# A nanobody against glycine cleavage system H protein

The target was glycine cleavage system H protein from Protostomia: MLQFRVLSRLSSFYQTAPFTDISSTPTLLFVDVRYSNRHEWVKVERNICTVGLSEYASKQLGDVVYIELPQIDAKLHKDDEVGVVESVKAATELYSPVGGTVKHINTKVVDKPSLLNKSPQDDGWLFKLELSSPEEVDSLMTASEYKDFLDSDEC

The starting nanobody, numbered sequentially along its chain: QVQLQESGGGLVQAGGSLRLSCAASGTDLRIRQVGWYRQAPGKERELVAGINSDGETLYADSVKSRFTISRDNAKNTVYLQMNSLKPEDTAVYYCAALILSYGYKYYWGQGTQVTVSS

Nothing here was measured: every structure and every outcome came from a computational prediction.

## Asp54Ser and Leu58Asp

The first trial made two substitutions in the binder's CDR2, Asp54Ser and Leu58Asp, and predicted affinity fell. Asp54 had hydrogen-bonded to the backbone of the target's Ser144, while Leu58 had rested against the target's Leu29 and Phe30. A charge beside those greasy side chains could have been costly, but the variant had no reliable pose to tell us. The starting design remained the reference, the best so far.

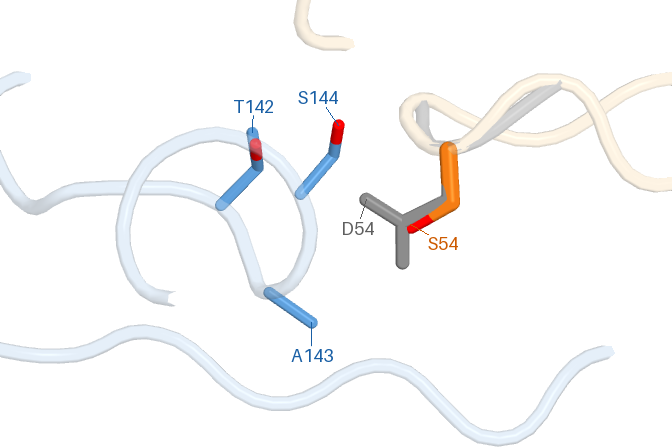
Asp54Ser near the target's Thr142, Ala143 and Ser144, overlaid on the reference pose, with the old side chain gray, the new one orange and target residues blue. Here and below, any dashes link polar atoms that lie close in one sampled model; the description keeps to bonds found in a majority of the models.

## Gln33Arg and Leu98Ala

Next came Gln33Arg in CDR1 with Leu98Ala in CDR3, and predicted affinity fell sharply. Both original residues had touched the target's Leu28, and Gln33 had also met its Phe30. A long, charged arginine may have fitted poorly there, though the variant could not be placed with confidence and the two effects could not be separated.

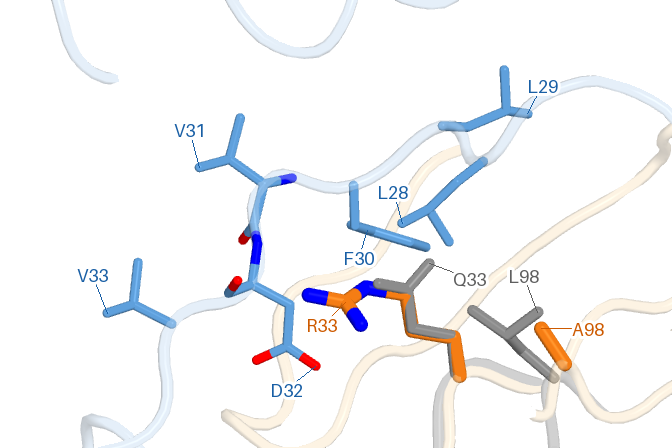
Gln33Arg and Leu98Ala overlaid on the reference pose, beside target residues Leu28 to Val33.

## Ile31Arg

With Ile31Arg alone, in CDR1, predicted affinity rose. The isoleucine had leaned on the target's Asp138, a hydrocarbon against an acid. In a shifted pose, the arginine formed a salt bridge with the target's Glu145, hydrogen-bonded to the backbone of its Asp138 and Leu140, and lay against its Thr142. Those gains apparently outweighed having like charge near the target's Arg34. This design became the reference.

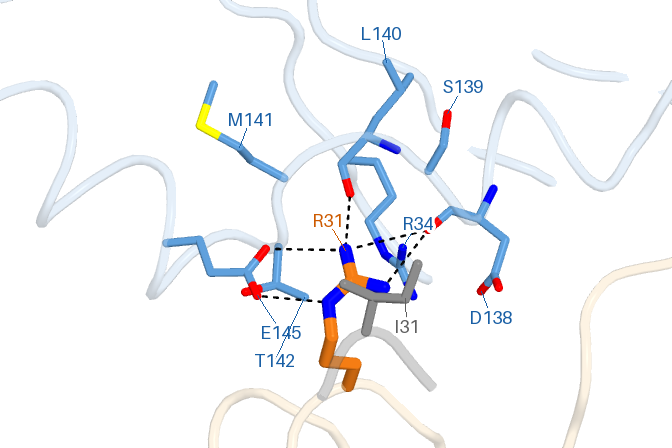
Ile31Arg among the target's Arg34, Asp138, Leu140, Thr142 and Glu145.

## Gln33Val

Gln33Val brought a steep fall in predicted affinity. In the new reference, the binder's Gln33 had hydrogen-bonded to the backbone of the target's Leu29 and Phe30. Valine still touched this hydrophobic stretch, but its side chain could make no such bonds. The pose moved, and the binder's Leu58 lost the target's Leu29. So even a greasy patch seemed to need a polar partner for its backbone.

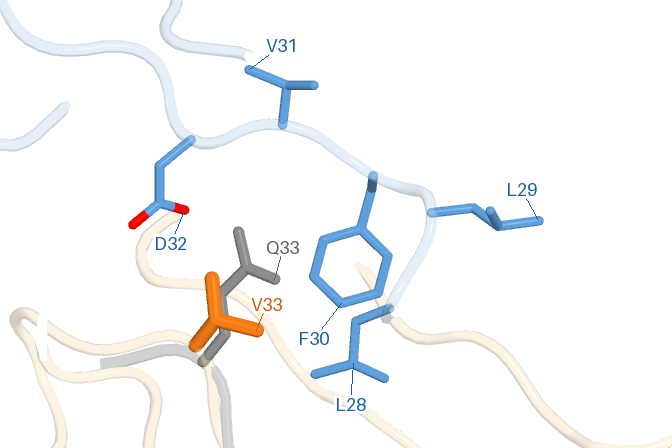
Gln33Val beside the target's Leu28, Leu29 and Phe30.

## Gln33Lys, Ile51Phe and Asn52Tyr

We then had Gln33Lys together with Ile51Phe and Asn52Tyr in CDR2. Predicted affinity fell a long way. All three original residues had been near the target's Phe30, although Ile51 only grazed it. No dependable pose emerged. Losing the glutamine's hydrogen bonds was a plausible cause, as was crowding from two new rings.

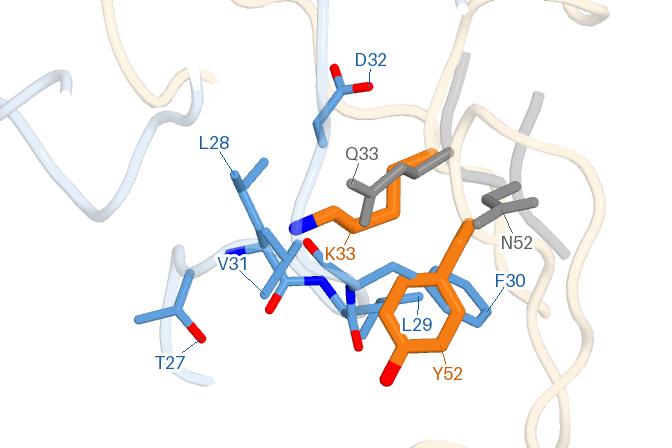
Gln33Lys and Asn52Tyr overlaid on the reference pose, near the target's Leu28, Leu29 and Phe30.

## Asn52Asp and Tyr104Trp

Pairing Asn52Asp with Tyr104Trp in CDR3 raised predicted affinity. Aspartate touched the target's Phe30 much as asparagine had. Tyr104 had hydrogen-bonded to the backbone of the target's Arg46; tryptophan bonded to that of Val44 instead, kept contact with the target's Leu28 and reached its Asp32. As the pose adjusted, the binder's Leu100 gained the target's Val44 and Pro134. The larger ring offered an attractive explanation, but this trial did not isolate it. Both substitutions entered the reference.

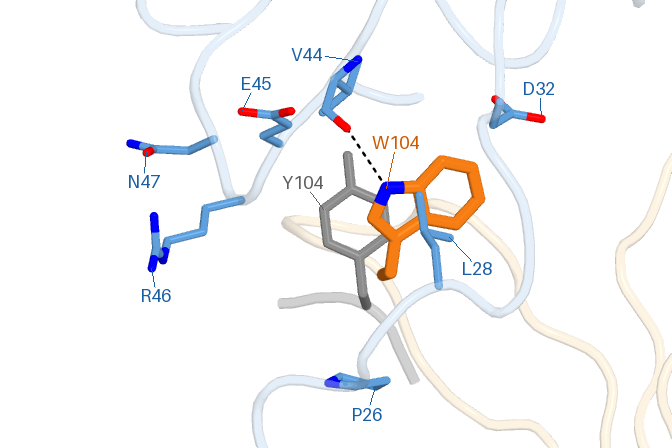
Tyr104Trp with the target's Leu28, Asp32, Val44 and Arg46.

## Gly35Ile, Gly50Leu and Leu98Gln

For Gly35Ile in CDR1, Gly50Leu in CDR2 and Leu98Gln in CDR3, predicted affinity fell heavily. Both glycines had just brushed the target's Leu29, and Leu98 had contacted its Pro26 and Leu28. Glycine leaves room that a branched side chain takes away, so crowding was possible, as was a poor fit for the polar glutamine. Without a trustworthy pose, these remained guesses.

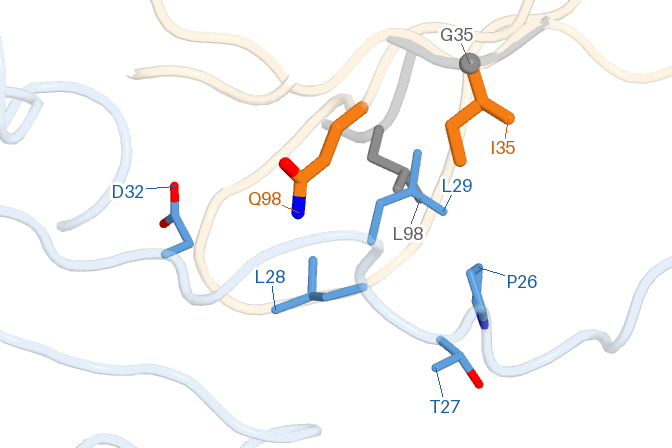
Leu98Gln and Gly35Ile overlaid on the reference pose, near target residues Pro26 to Leu29.

## Ser101Lys and Tyr106Trp

Two CDR3 substitutions, Ser101Lys and Tyr106Trp, lowered predicted affinity. The lysine reached the target's Glu135 and Asp138, while position 106 traded the target's Pro26 for Leu29. But the pose shifted, and the binder's Leu100 came away from the target's Val44, Pro134 and Val137. That lost hydrophobic contact may have cost more than the new contacts returned.

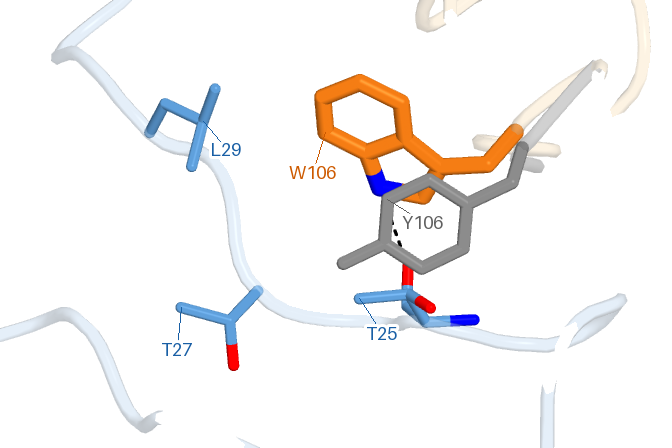
Tyr106Trp near the target's Thr25, Thr27 and Leu29, with the old binder laid onto the new pose.

## Asp28Ile and Tyr106Trp

When Tyr106Trp came with Asp28Ile in CDR1, the fall in predicted affinity was large. The binder's position 28 made no lasting contact either way. The tryptophan again left the target's Pro26 for Leu29, and hydrogen-bonded to the backbone of its Thr27. In the altered pose, the binder's Leu100 lost the target's Val44 and Pro134, and the binder's Arg31 lost the target's Thr142. New polar contacts formed too, so the contacts did not fully explain the size of the fall.

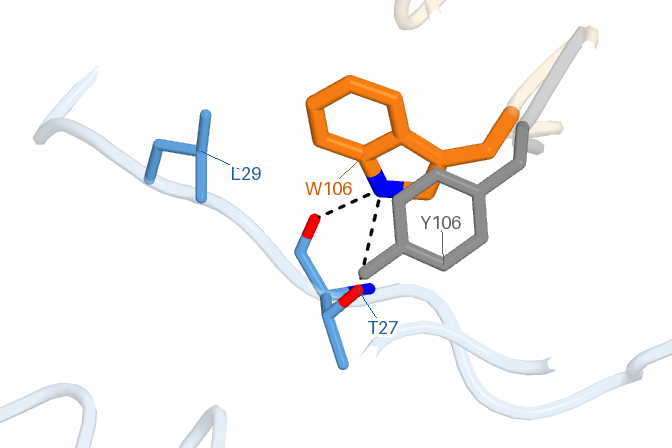
Tyr106Trp beside the target's Thr27 and Leu29, with the old binder laid onto the new pose.

## Leu98Ala, Lys105Ile and Tyr106Trp

The next trial combined Leu98Ala, Lys105Ile and Tyr106Trp, all in CDR3, and predicted affinity rose. This time the pose held. The tryptophan covered the target's Pro26, Leu28 and Leu29 and hydrogen-bonded to the backbone of its Thr27. Ala98 only skimmed the target's Leu28, and Ile105 had no steady partner.

What had changed for the tryptophan? Leu98 had occupied the same Pro26 and Leu28 surface, so shrinking it probably made room, although a contribution from Ile105 could not be excluded. All three substitutions were carried into the reference.

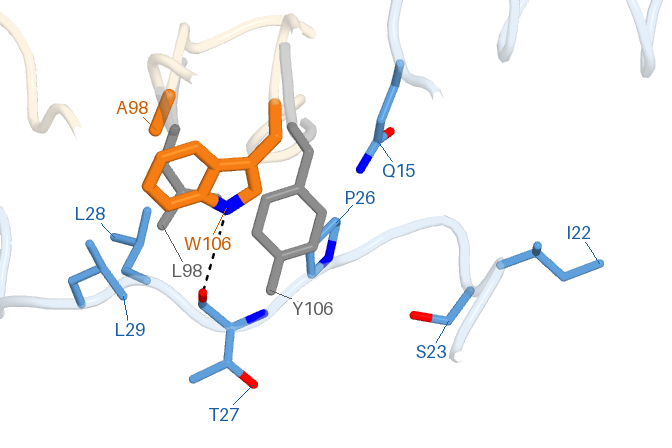
Tyr106Trp and Leu98Ala against the target's Pro26, Thr27, Leu28 and Leu29.

## Val34Ile, Tyr102Thr and Tyr107Arg

Val34Ile in CDR1, with Tyr102Thr and Tyr107Arg in CDR3, sent predicted affinity far down. The binder's positions 34 and 107 had little contact before or after. Tyr102, however, had hydrogen-bonded to the backbone of the target's Ser132, and the shorter threonine did not. The pose shifted, the binder's Leu100 left the target's Val44 and Val137, and the binder's Gly103 lost its backbone bond with the target's Arg46. The tyrosine may have been bracing this loop, but it was never changed alone.

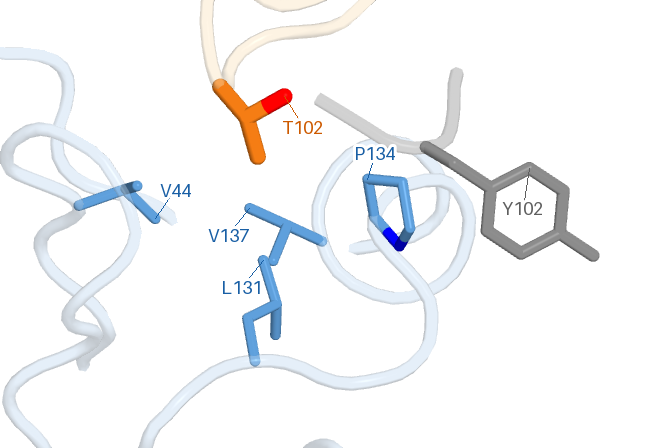
Tyr102Thr near the target's Val44, Leu131, Pro134 and Val137, with the old binder laid onto the new pose.

## Gly50Thr, Gly103Tyr and Tyr107Trp

After Gly50Thr, Gly103Tyr and Tyr107Trp, predicted affinity fell steeply. Gly50 had sat at the edge of the target's Leu29 and Phe30, Gly103 had bonded backbone to backbone with its Arg46, and Tyr107 had no regular contact. The variant's placement was uncertain. Either glycine might have supplied space or a backbone shape that its replacement could not.

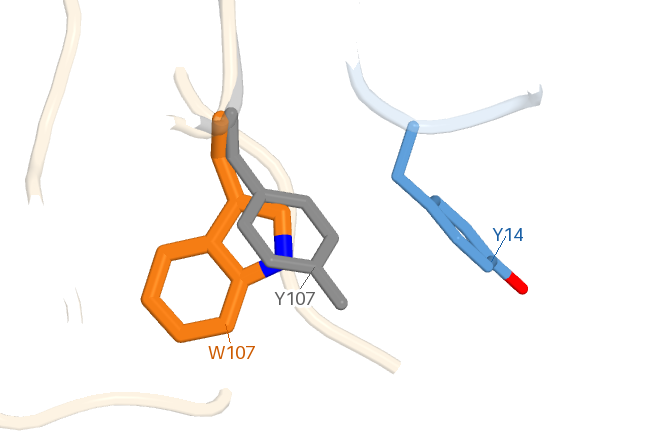
Tyr107Trp overlaid on the reference pose, near the target's Tyr14.

## Arg30Tyr

Arg30Tyr, in CDR1, left predicted affinity about level. The arginine had no persistent contact, and the tyrosine only just reached the target's Glu145. This position seemed to lie at the margin of the interface, and the reference stayed as it was.

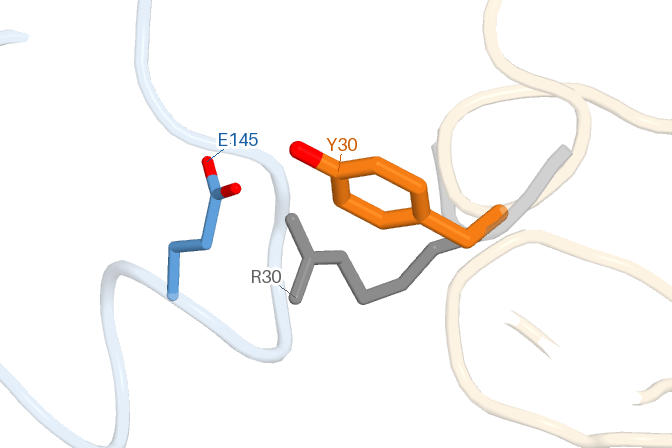
Arg30Tyr near the target's Glu145.

## Trp104Leu

With Trp104Leu on its own, predicted affinity fell. Leucine still touched the target's Leu28, but lost its Asp32 and the hydrogen bond to its Val44 backbone. The pose moved, and the binder's Tyr102 and Gly103 lost their backbone partners on the target, Ser132 and Arg46. Being hydrophobic was apparently not enough here; a broad ring with a hydrogen-bond donor seemed to steady the loop.

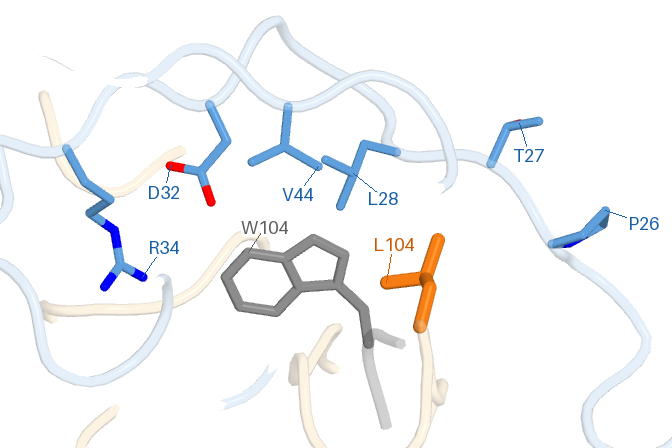
Trp104Leu among the target's Thr27, Leu28, Asp32 and Val44.

## Gln33Pro, Ala98Leu and Trp104Tyr

Combining Gln33Pro with two reversions, Ala98Leu and Trp104Tyr, produced a large fall in predicted affinity. No convincing pose was found, and each substitution was suspect. Proline could not reproduce the glutamine's bonds to the target's Leu29 and Phe30, leucine may have crowded the binder's Trp106, and tyrosine had earlier lacked the tryptophan's bond to the target's Val44.

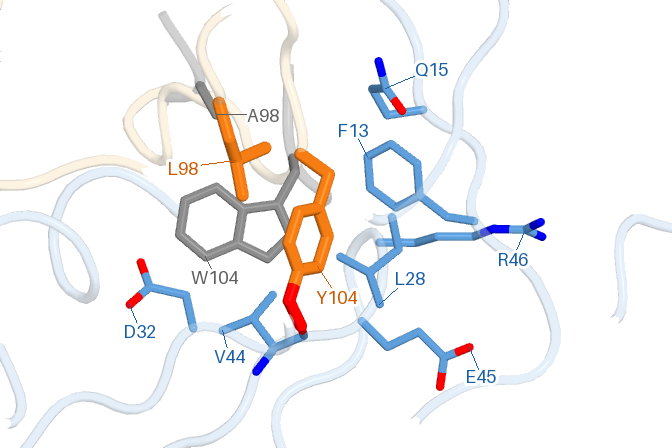
Trp104Tyr and Ala98Leu overlaid on the reference pose, with the target's Leu28, Asp32, Val44 and Arg46.

## Ser101Lys

Ser101Lys by itself made no appreciable difference to predicted affinity. Like the serine, the lysine merely brushed the target's Pro134, now along with Leu131. This suggested that the earlier fall with Ser101Lys and Tyr106Trp owed more to the tryptophan's setting, though the background had since changed. The reference was retained.

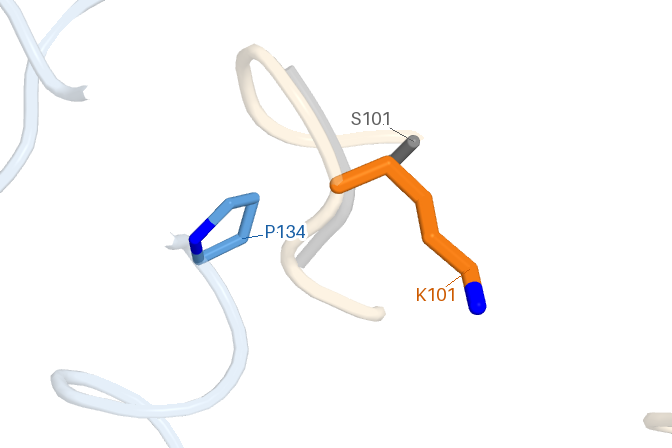
Ser101Lys near the target's Pro134.

## The design and its target

The best design overall carried Ile31Arg, Asn52Asp, Leu98Ala, Tyr104Trp, Lys105Ile and Tyr106Trp. Its predicted affinity was far above that of the start, and its interface was modelled with confidence.

Its sequence was: QVQLQESGGGLVQAGGSLRLSCAASGTDLRRRQVGWYRQAPGKERELVAGIDSDGETLYADSVKSRFTISRDNAKNTVYLQMNSLKPEDTAVYYCAAAILSYGWIWYWGQGTQVTVSS

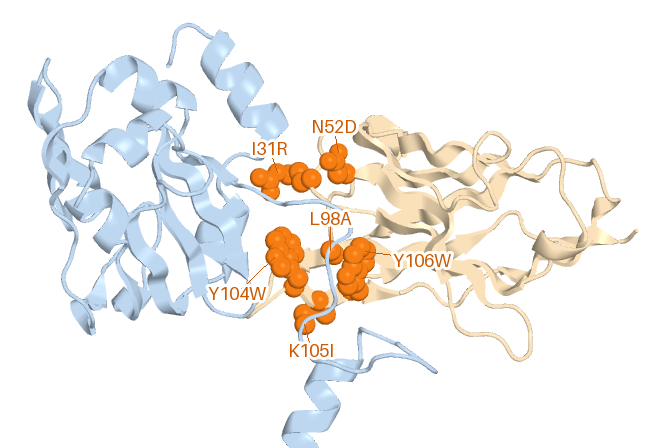
The whole final complex, with the target pale blue, the binder pale orange and the side chains that differ from the start as orange spheres.

So what did this target want? Along its stretch from Pro26 to Phe30, the predictions favored hydrophobic cover combined with hydrogen bonds to the backbone. The binder's Gln33 supplied such bonds, Leu47 and Leu58 supplied cover, and Trp106 did both, succeeding only in the company of the small Ala98 and Ile105.

Around the target's Asp138 and Glu145, they favored positive side chains able to donate hydrogen bonds, with arginine at binder position 31 joining the existing Arg32. Near the target's Val44, they favored Trp104, in a loop that also held the hydrophobic Leu100, the long, hydrogen-bonding Tyr102 and Gly103. Binder positions 30 and 101 tolerated the substitutions tried.

The predictions argued against replacing the binder's Gln33 or shrinking Trp104 to leucine. Less certainly, since these changes came in groups, they argued against filling in Gly35, Gly50 or Gly103, putting a charge at 58, shortening Tyr102, or placing Trp106 beside a bulky residue at 98.